# Designing a minibinder for a bacterial HPt domain-containing protein

Target, a bacterial HPt domain-containing protein: MSDTPLLSVEETLERMSGDRDLLSSLFQLYMDDAPKKLRNLDEYADQGDFYQIERIAHSLKGASATVGATRLCQLAAELEKAAKAGSQEQMALLRSELGLTCDQTLESMREFCAGS

Starting minibinder: SEEKKRRLRLAKEMIKALKSPDKDDAKKFFEKYSDGEDFEFVKKILKPKDEDDPSEIITELFAYVSKV

Predicted complex (target, then binder):
């Protein structure tokens, strides 16, 4: 976890052919979406709806991989696995860690977008 | 390549339409591309709003640009 960067900007930018405007636009979509997904995860956890947690975690994993939010991608993958296993204590731990990591990641994305 | 540049422009326009608070902007974007060569992709991304998932849109837009 500590070896995984919050945001792999340089590598992601290369995958987008150096198009900073596109990356900034994708970051903006991600910044609008990720907090909503985290709130939905909390609601589904309260309902015990492991299927929806798995579904959201899978979706967050894909978007995080795309934008280079590598640490969130790893945490989302772990959450997806925990949801499949029904491991409620692990899911709670991972949701808490996702929240903290998301705040840090979004701050980095805002800095990139401001420097555009 | 010229195809990649075209796809980059389309992706940026789609994101702008998706972020607009005016529902009519997404409809106008859809109508603009209704007879174009990208219509099937635009249709795939701009499904009914109750089925939209921004995480999936991010993934699909990246795949669209990356495969050229």
């Amino acid at each position: 976890m500590s070896d995984t960067p919050l945001l792999s900007v340089e590598e992601t930018l290369e995958r987008m052919s150096g198009d900073r405007d596109l990356l900034s636009s994708l970051f903006q979509l991600y910044m609008d979406d990720a907090p909503k997904k985290l709130r939905n995860l909390d609601e589904y956890a309260d309902q015990g709806d492991f299927y929806q947690i798995e579904r959201i975690a899978h979706s967050l994993k894909g978007a995080s991989a795309t934008v280079g939010a590598t640490r969130l991608c790893q945490l989302a993958a772990e959450l997806e696995k925990a949801a499949k296993a029904g491991s409620q204590e692990q899911m709670a731990l991972l949701r808490s860690e996702l929240g903290l990591t998301c705040d840090q990641t979004l701050e980095s994305m805002r800095e990139f977008c401001a420097g555009s | 390549s010229e195809e990649k540049k075209r796809r980059l422009r389309l992706a940026k326009e789609m994101i702008k339409a998706l972020k607009s608070p005016d529902k009519d902007d997404a409809k106008k974007f859809f109508e603009k591309y209704s007879d174009g060569e990208d219509f099937e992709f635009v249709k795939k991304i701009l499904k009914p709003k109750d089925e939209d998932d921004p995480s999936e849109i991010i993934t699909e837009l990246f795949a669209y640009v990356s495969k050229v």

All structures and changes in binding described here are computed predictions, not measurements.

## Step 1: I15F + L61M

Does I15F + L61M improve complementarity with the target?

Result: No, predicted binding worsens sharply, and the starting design remains the baseline. Binder Ile15 rests against target Ser25, Leu26 and Leu29, while binder Leu61 only grazes Leu26. The variant cannot be placed reliably on the target. A rigid ring may crowd the site at position 15, but either substitution could be responsible.

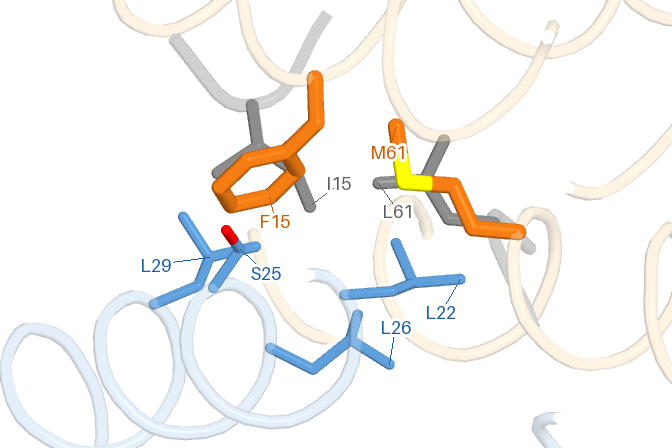
I15F + L61M near target Leu22, Ser25, Leu26 and Leu29, with old side chains gray, new ones orange and target residues blue, as in all close-ups. These views use one predicted model apiece and draw its polar contacts as dashes; the discussion ignores those that don't recur across predictions.

## Step 2: D53E + S66D

Relative to the baseline, is D53E + S66D a tighter or a looser binder?

Result: Looser, by prediction, so neither is kept. Binder Asp53, in a loop, forms a salt bridge with target Lys37 and a hydrogen bond to Ser59, close to the like-charged Asp33. Binder Ser66 brushes target Arg15. The longer glutamate might upset the loop's polar contacts, but the variant's placement is too uncertain to tell.

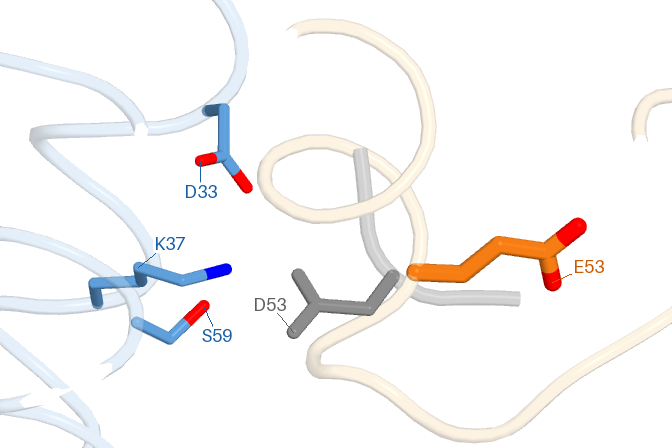
D53E with target Asp33, Lys37 and Ser59.

## Step 3: I58Y

What is the likely effect of I58Y?

Result: Likely a large loss in binding, and Ile58 stays. From the binder's fourth helix, it nestles among target Leu26, Leu29, Tyr30, Ala63 and Thr66. With tyrosine, no convincing complex emerges. This mostly nonpolar site probably lacks room for a ring and its hydroxyl.

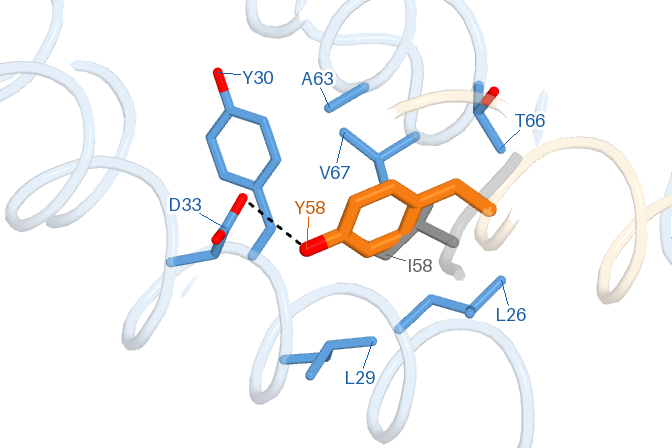
I58Y with target Leu26, Leu29, Tyr30, Asp33, Ala63, Thr66 and Val67.

## Step 4: I15F + K19F

How does I15F + K19F rate as a modification?

Result: Very harmful to predicted binding; the baseline stands. The pair replaces binder Ile15 and binder Lys19, which hydrogen-bonds to target Gln28 as phenylalanine cannot. The binding mode becomes uncertain. Sharing I15F with step 1 casts suspicion on that substitution without isolating it.

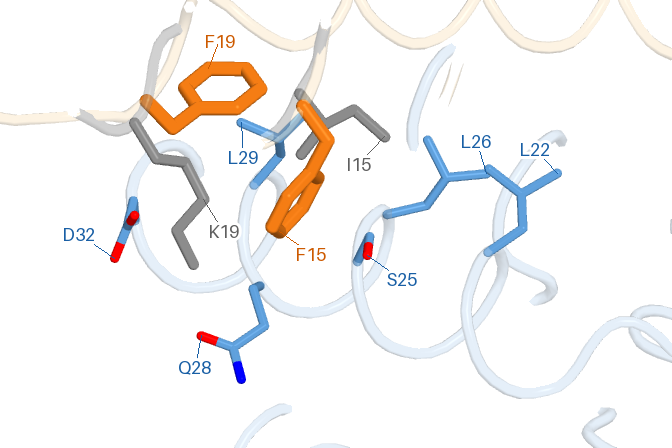
I15F + K19F laid onto the earlier design's pose, with target Leu22, Ser25, Leu26, Gln28, Leu29 and Asp32.

## Step 5: K67M

Does K67M improve the fit to the target?

Result: No, predicted binding is essentially unchanged, and Lys67 stays. Near the binder's C-terminus, neither lysine nor methionine keeps a lasting contact with the target.

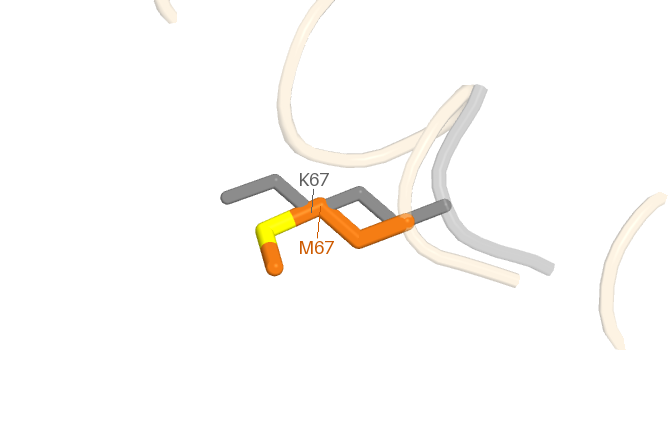
K67M, with no target residue close enough to draw.

## Step 6: L8V

Is the L8V variant tighter or looser than the baseline?

Result: Tighter, in the prediction, and it becomes the baseline. In the binder's first helix, Leu8 only skims target Asp19 and Leu22, whereas Val8 settles against Leu22. The shorter, branched side chain may let the two nonpolar surfaces meet more closely.

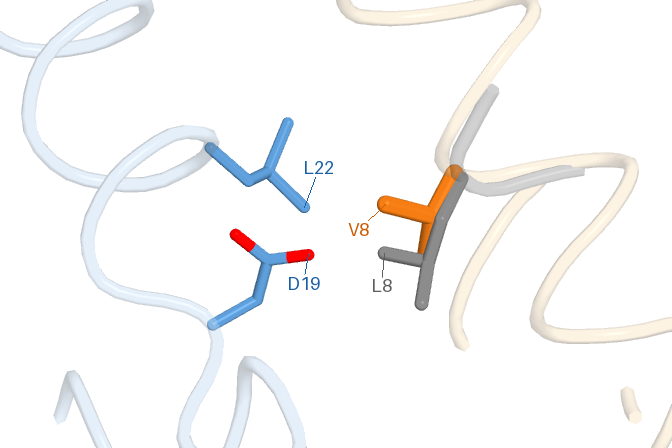
L8V with target Asp19 and Leu22.

## Step 7: F62G + S66N

What is F62G + S66N likely to do?

Result: A gain in binding is predicted, and both join the baseline. Binder Phe62 lies against target Arg15, Met16 and Thr66, while glycine scarcely reaches Thr66. Binder Asn66 meets Arg15 more fully than serine does.

Elsewhere, binder Lys4 gains a hydrogen bond to the Arg15 backbone, binder Ala11 meets target Leu22, and binder Lys19 trades a salt bridge with target Asp32 for a hydrogen bond to Gln28. Removing the ring may let the binder reseat, though neither substitution can be credited alone.

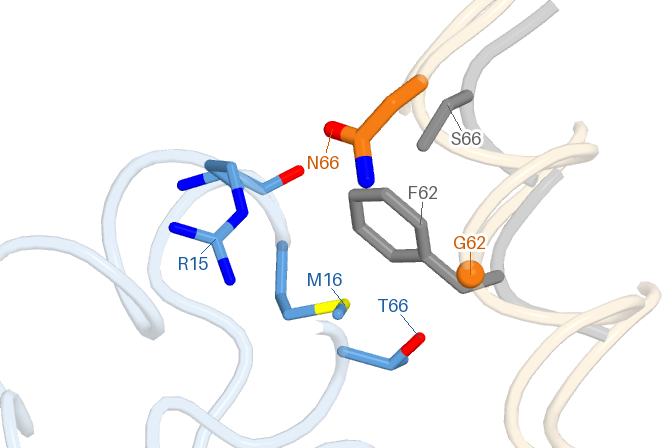
F62G + S66N with target Arg15, Met16 and Thr66.

## Step 8: K4F + I15Y

How should K4F + I15Y be rated?

Result: Strongly harmful, most likely, so both are dropped. Binder Phe4 lies on target Met16 and Ser17, giving up lysine's hydrogen bond to the Arg15 backbone. Binder Tyr15 keeps target Ser25 and Leu29 and hydrogen-bonds to Gln28, but loses Leu26. Binder Leu61 picks up Leu26, while Ala11 leaves Leu22. The lost backbone bond, the ring at 15, or both may be at fault.

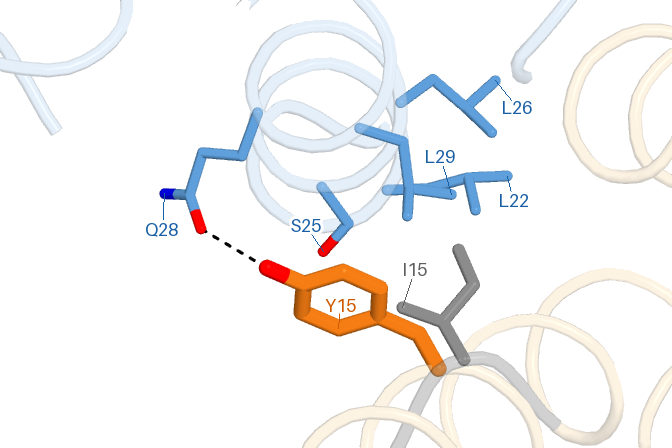
I15Y with target Leu22, Ser25, Leu26, Gln28 and Leu29.

## Step 9: P54I

Does P54I improve complementarity?

Result: No, computed binding holds level, and Pro54 stays. This proline, early in the binder's fourth helix, touches target Asp33. Isoleucine adds Leu29, and binder Leu61 reaches Leu26, but binder Asp53 loses its hydrogen bond to Ser59. These changes may cancel.

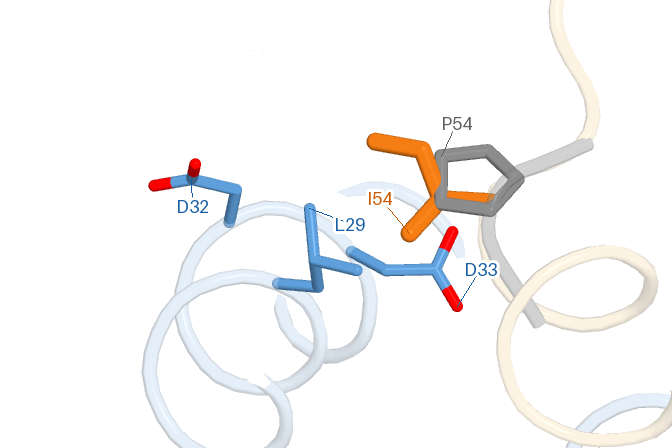
P54I with target Leu29, Asp32 and Asp33.

## Step 10: S55W

Does S55W bind more tightly or more loosely than the baseline?

Result: Neither; predicted affinity is similar, and it is not kept. Binder Ser55 hydrogen-bonds to target Asp33 and touches Ser59. Tryptophan instead bonds to the Tyr30 backbone and spreads across Tyr30, Ala34, Lys37, Ser59, Leu60 and Ala63. There is apparently room here, but filling it brings no benefit.

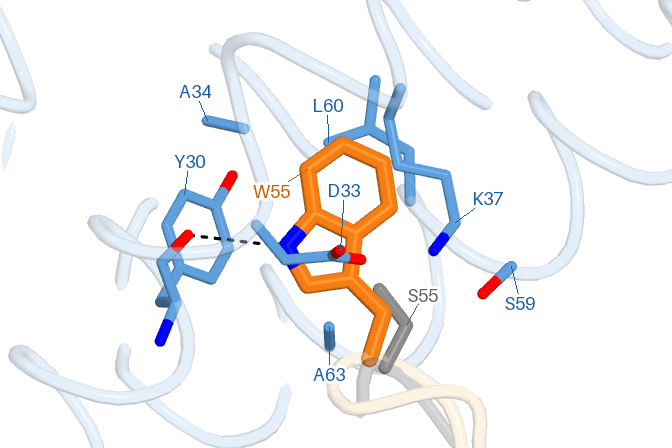
S55W with target Tyr30, Asp33, Ala34, Lys37, Ser59, Leu60 and Ala63.

## Step 11: I15L

What is the likely effect of I15L?

Result: Likely no real change in binding, so Ile15 stays. Leucine touches target Leu22, Ser25, Leu26 and Leu29 more lightly than isoleucine holds the last three, and binder Lys12 slips off target Asp21. An aliphatic side chain of the same size seems sufficient.

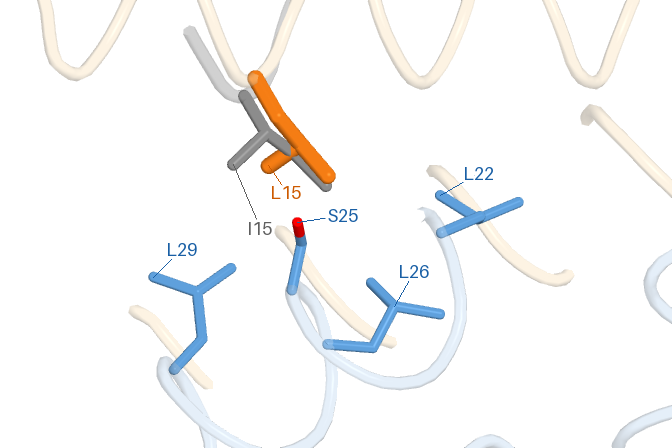
I15L with target Leu22, Ser25, Leu26 and Leu29.

## Step 12: E56R

How does E56R rate?

Result: Neutral for binding, most likely, and it is set aside. Binder Glu56 hydrogen-bonds to target Ser59, while arginine finds no regular partner. That bond probably contributes little.

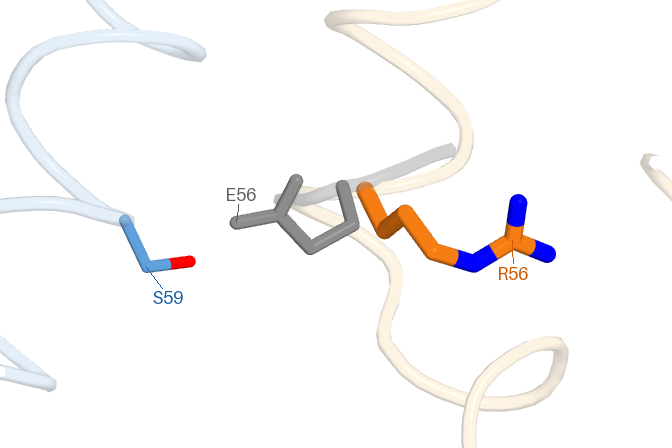
E56R with target Ser59.

## Step 13: K12E

Does K12E improve the interface?

Result: No, modelled binding barely moves, and Lys12 stays. This binder residue lies along target Asp19, Asp21 and Leu22, forming a salt bridge with Asp19. Glutamate loses Asp19 but keeps the other two. Even beside two aspartates, charge seems to matter little, perhaps because water screens it.

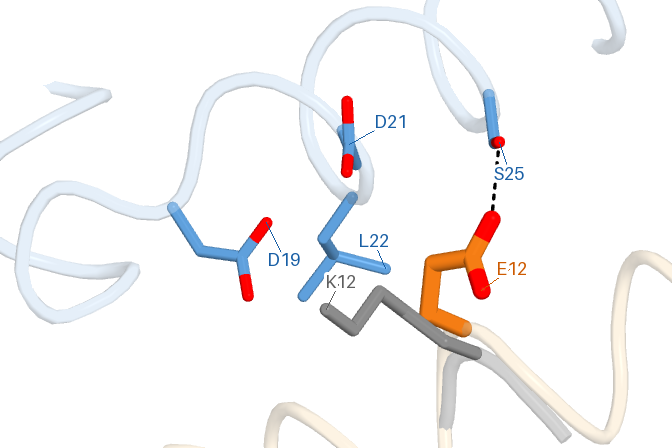
K12E with target Asp19, Asp21, Leu22 and Ser25.

## Step 14: K12E + I15H

Is K12E + I15H tighter or looser than the baseline?

Result: Much looser, by prediction, and neither is kept. No dependable bound arrangement appears. Since K12E alone is neutral, I15H is the likely cause, by itself or in combination. Its polar ring probably suits target Leu26 and Leu29 poorly.

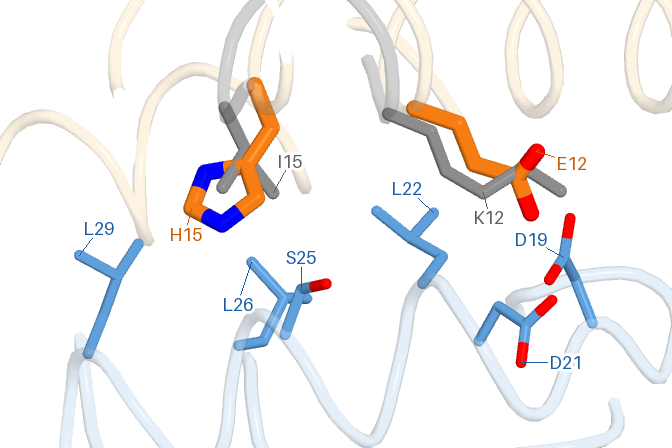
K12E + I15H with target Asp19, Asp21, Leu22, Ser25, Leu26 and Leu29.

## Step 15: V65A + N66M

What effect is expected from V65A + N66M?

Result: A large predicted loss in binding; the baseline stands. Binder Val65 lightly touches target Arg15, Met16 and Leu22, and alanine drops Met16. Binder Met66 keeps asparagine's Arg15 contact and adds Met16. Binder Leu61 gains target Leu26 as Ala11 loses Leu22. These modest shifts do not explain so large a loss.

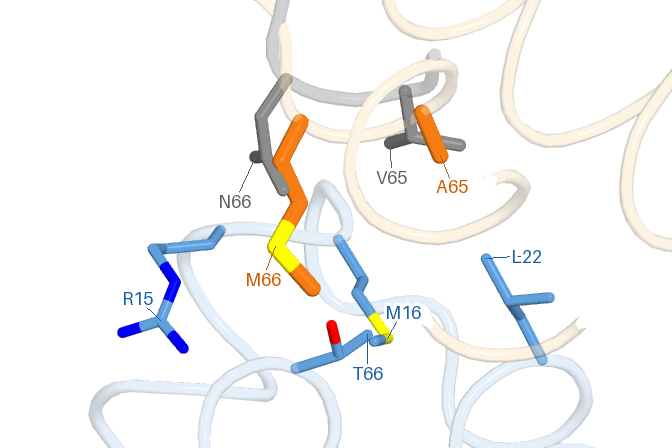
V65A + N66M with target Arg15, Met16, Leu22 and Thr66.

## Step 16: K5T + K12M

How does K5T + K12M rate as a modification?

Result: Neutral in the prediction, and not carried forward. Binder Thr5 loses lysine's faint contact with target Ser17. Binder Met12 keeps target Asp21 and Leu22 without the Asp19 salt bridge, and binder Ala11 leaves Leu22. Again, that salt bridge looks dispensable.

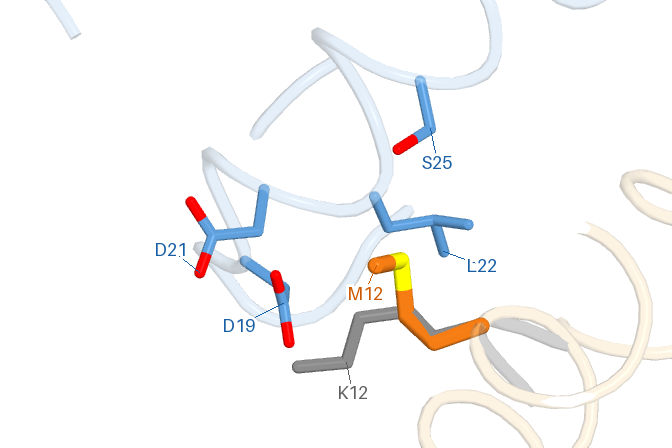
K12M with target Asp19, Asp21, Leu22 and Ser25.

## Step 17: I15V

Does I15V improve complementarity?

Result: No, predicted binding is about the same, and Ile15 stays. Valine holds target Ser25 and Leu29 but falls short of Leu26. Losing Leu26 is therefore unlikely to explain step 8 by itself.

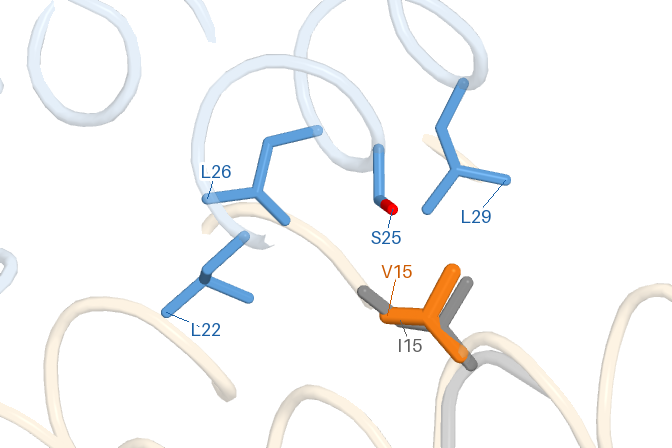
I15V with target Leu22, Ser25, Leu26 and Leu29.

## Step 18: N66D

Is N66D a tighter or a looser binder than the baseline?

Result: Neither; computed affinity roughly matches, and Asn66 stays. Both binder side chains rest on target Arg15, and the added negative charge yields no salt bridge. This tolerance points toward D53E as the problem in step 2, although the baseline has since changed.

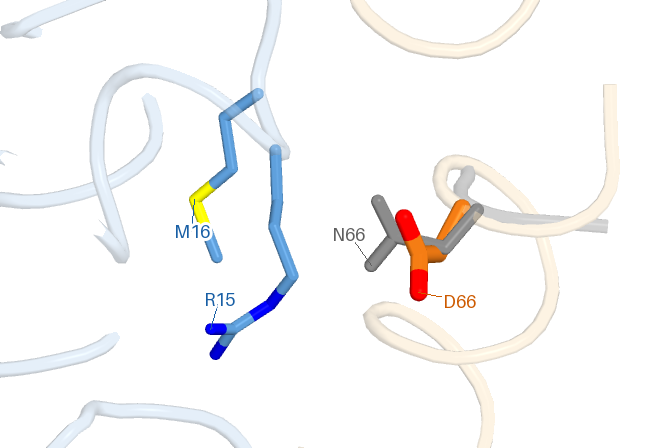
N66D with target Arg15 and Met16.

## Step 19: A11G + S55A

What is the likely effect of A11G + S55A?

Result: Likely a gain in binding, and both enter the baseline. Binder Gly11 has less contact with target Leu22 than alanine does. Binder Ala55 touches target Lys37, giving up serine's Asp33 hydrogen bond and Ser59 contact, and binder Asp53 loses its bond to Ser59. The contacts do not explain the gain. Alanine may favor the helix, or glycine may allow a closer approach, but neither is tested alone.

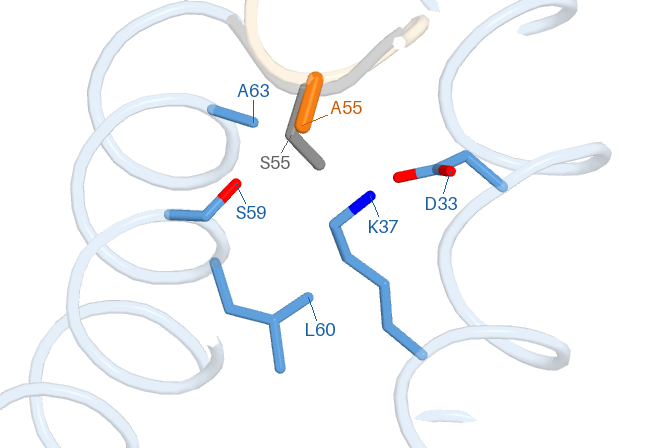
S55A with target Asp33, Lys37, Ser59, Leu60 and Ala63.

## The final design

The best design carries L8V + A11G + S55A + F62G + S66N. It is predicted to bind far better than the starting design, with a confidently modelled interface.

Final sequence: SEEKKRRVRLGKEMIKALKSPDKDDAKKFFEKYSDGEDFEFVKKILKPKDEDDPAEIITELGAYVNKV

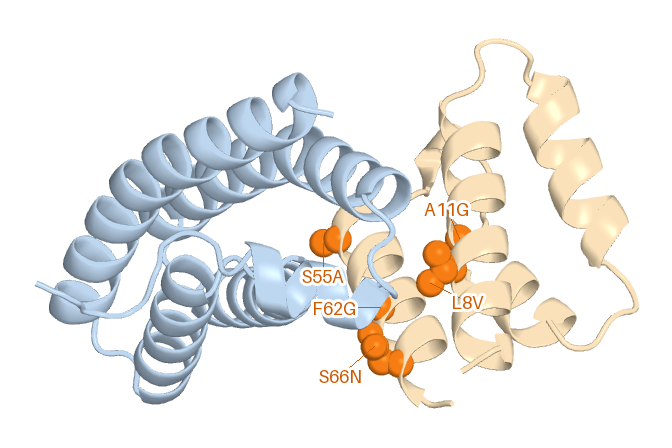
The whole final complex, with the target pale blue, the binder pale orange and side chains that differ from the start as orange spheres.

## What this target wants from a binder

The predictions favor compact aliphatic side chains on the binder's first and fourth helices. Binder Ile58 sits among target Leu29, Tyr30, Ala63 and Thr66, and Val8 covers Met16, Asp19 and Leu22. Position 15, facing target Ser25, Leu26 and Leu29, accepts isoleucine, leucine or valine. Avoid tyrosine at 58 and rings at 15, although every ring at 15 is tested alongside another substitution.

Around this core, the predictions favor keeping binder Lys4 on the target's Arg15 backbone, Asp53 paired with target Lys37, and Val65, though none is tested alone. In the final model, binder Pro54 touches target Asp33, and binder Thr59 rests on target Gly62 and hydrogen-bonds to the Ala63 backbone.

Smaller side chains feature in every predicted gain, with Gly62 favored together with Asn66, and Gly11 together with Ala55. Extra contact at binder positions 54 and 55 brings no predicted benefit, nor do the charge changes tried at 12, 56, 66 and 67.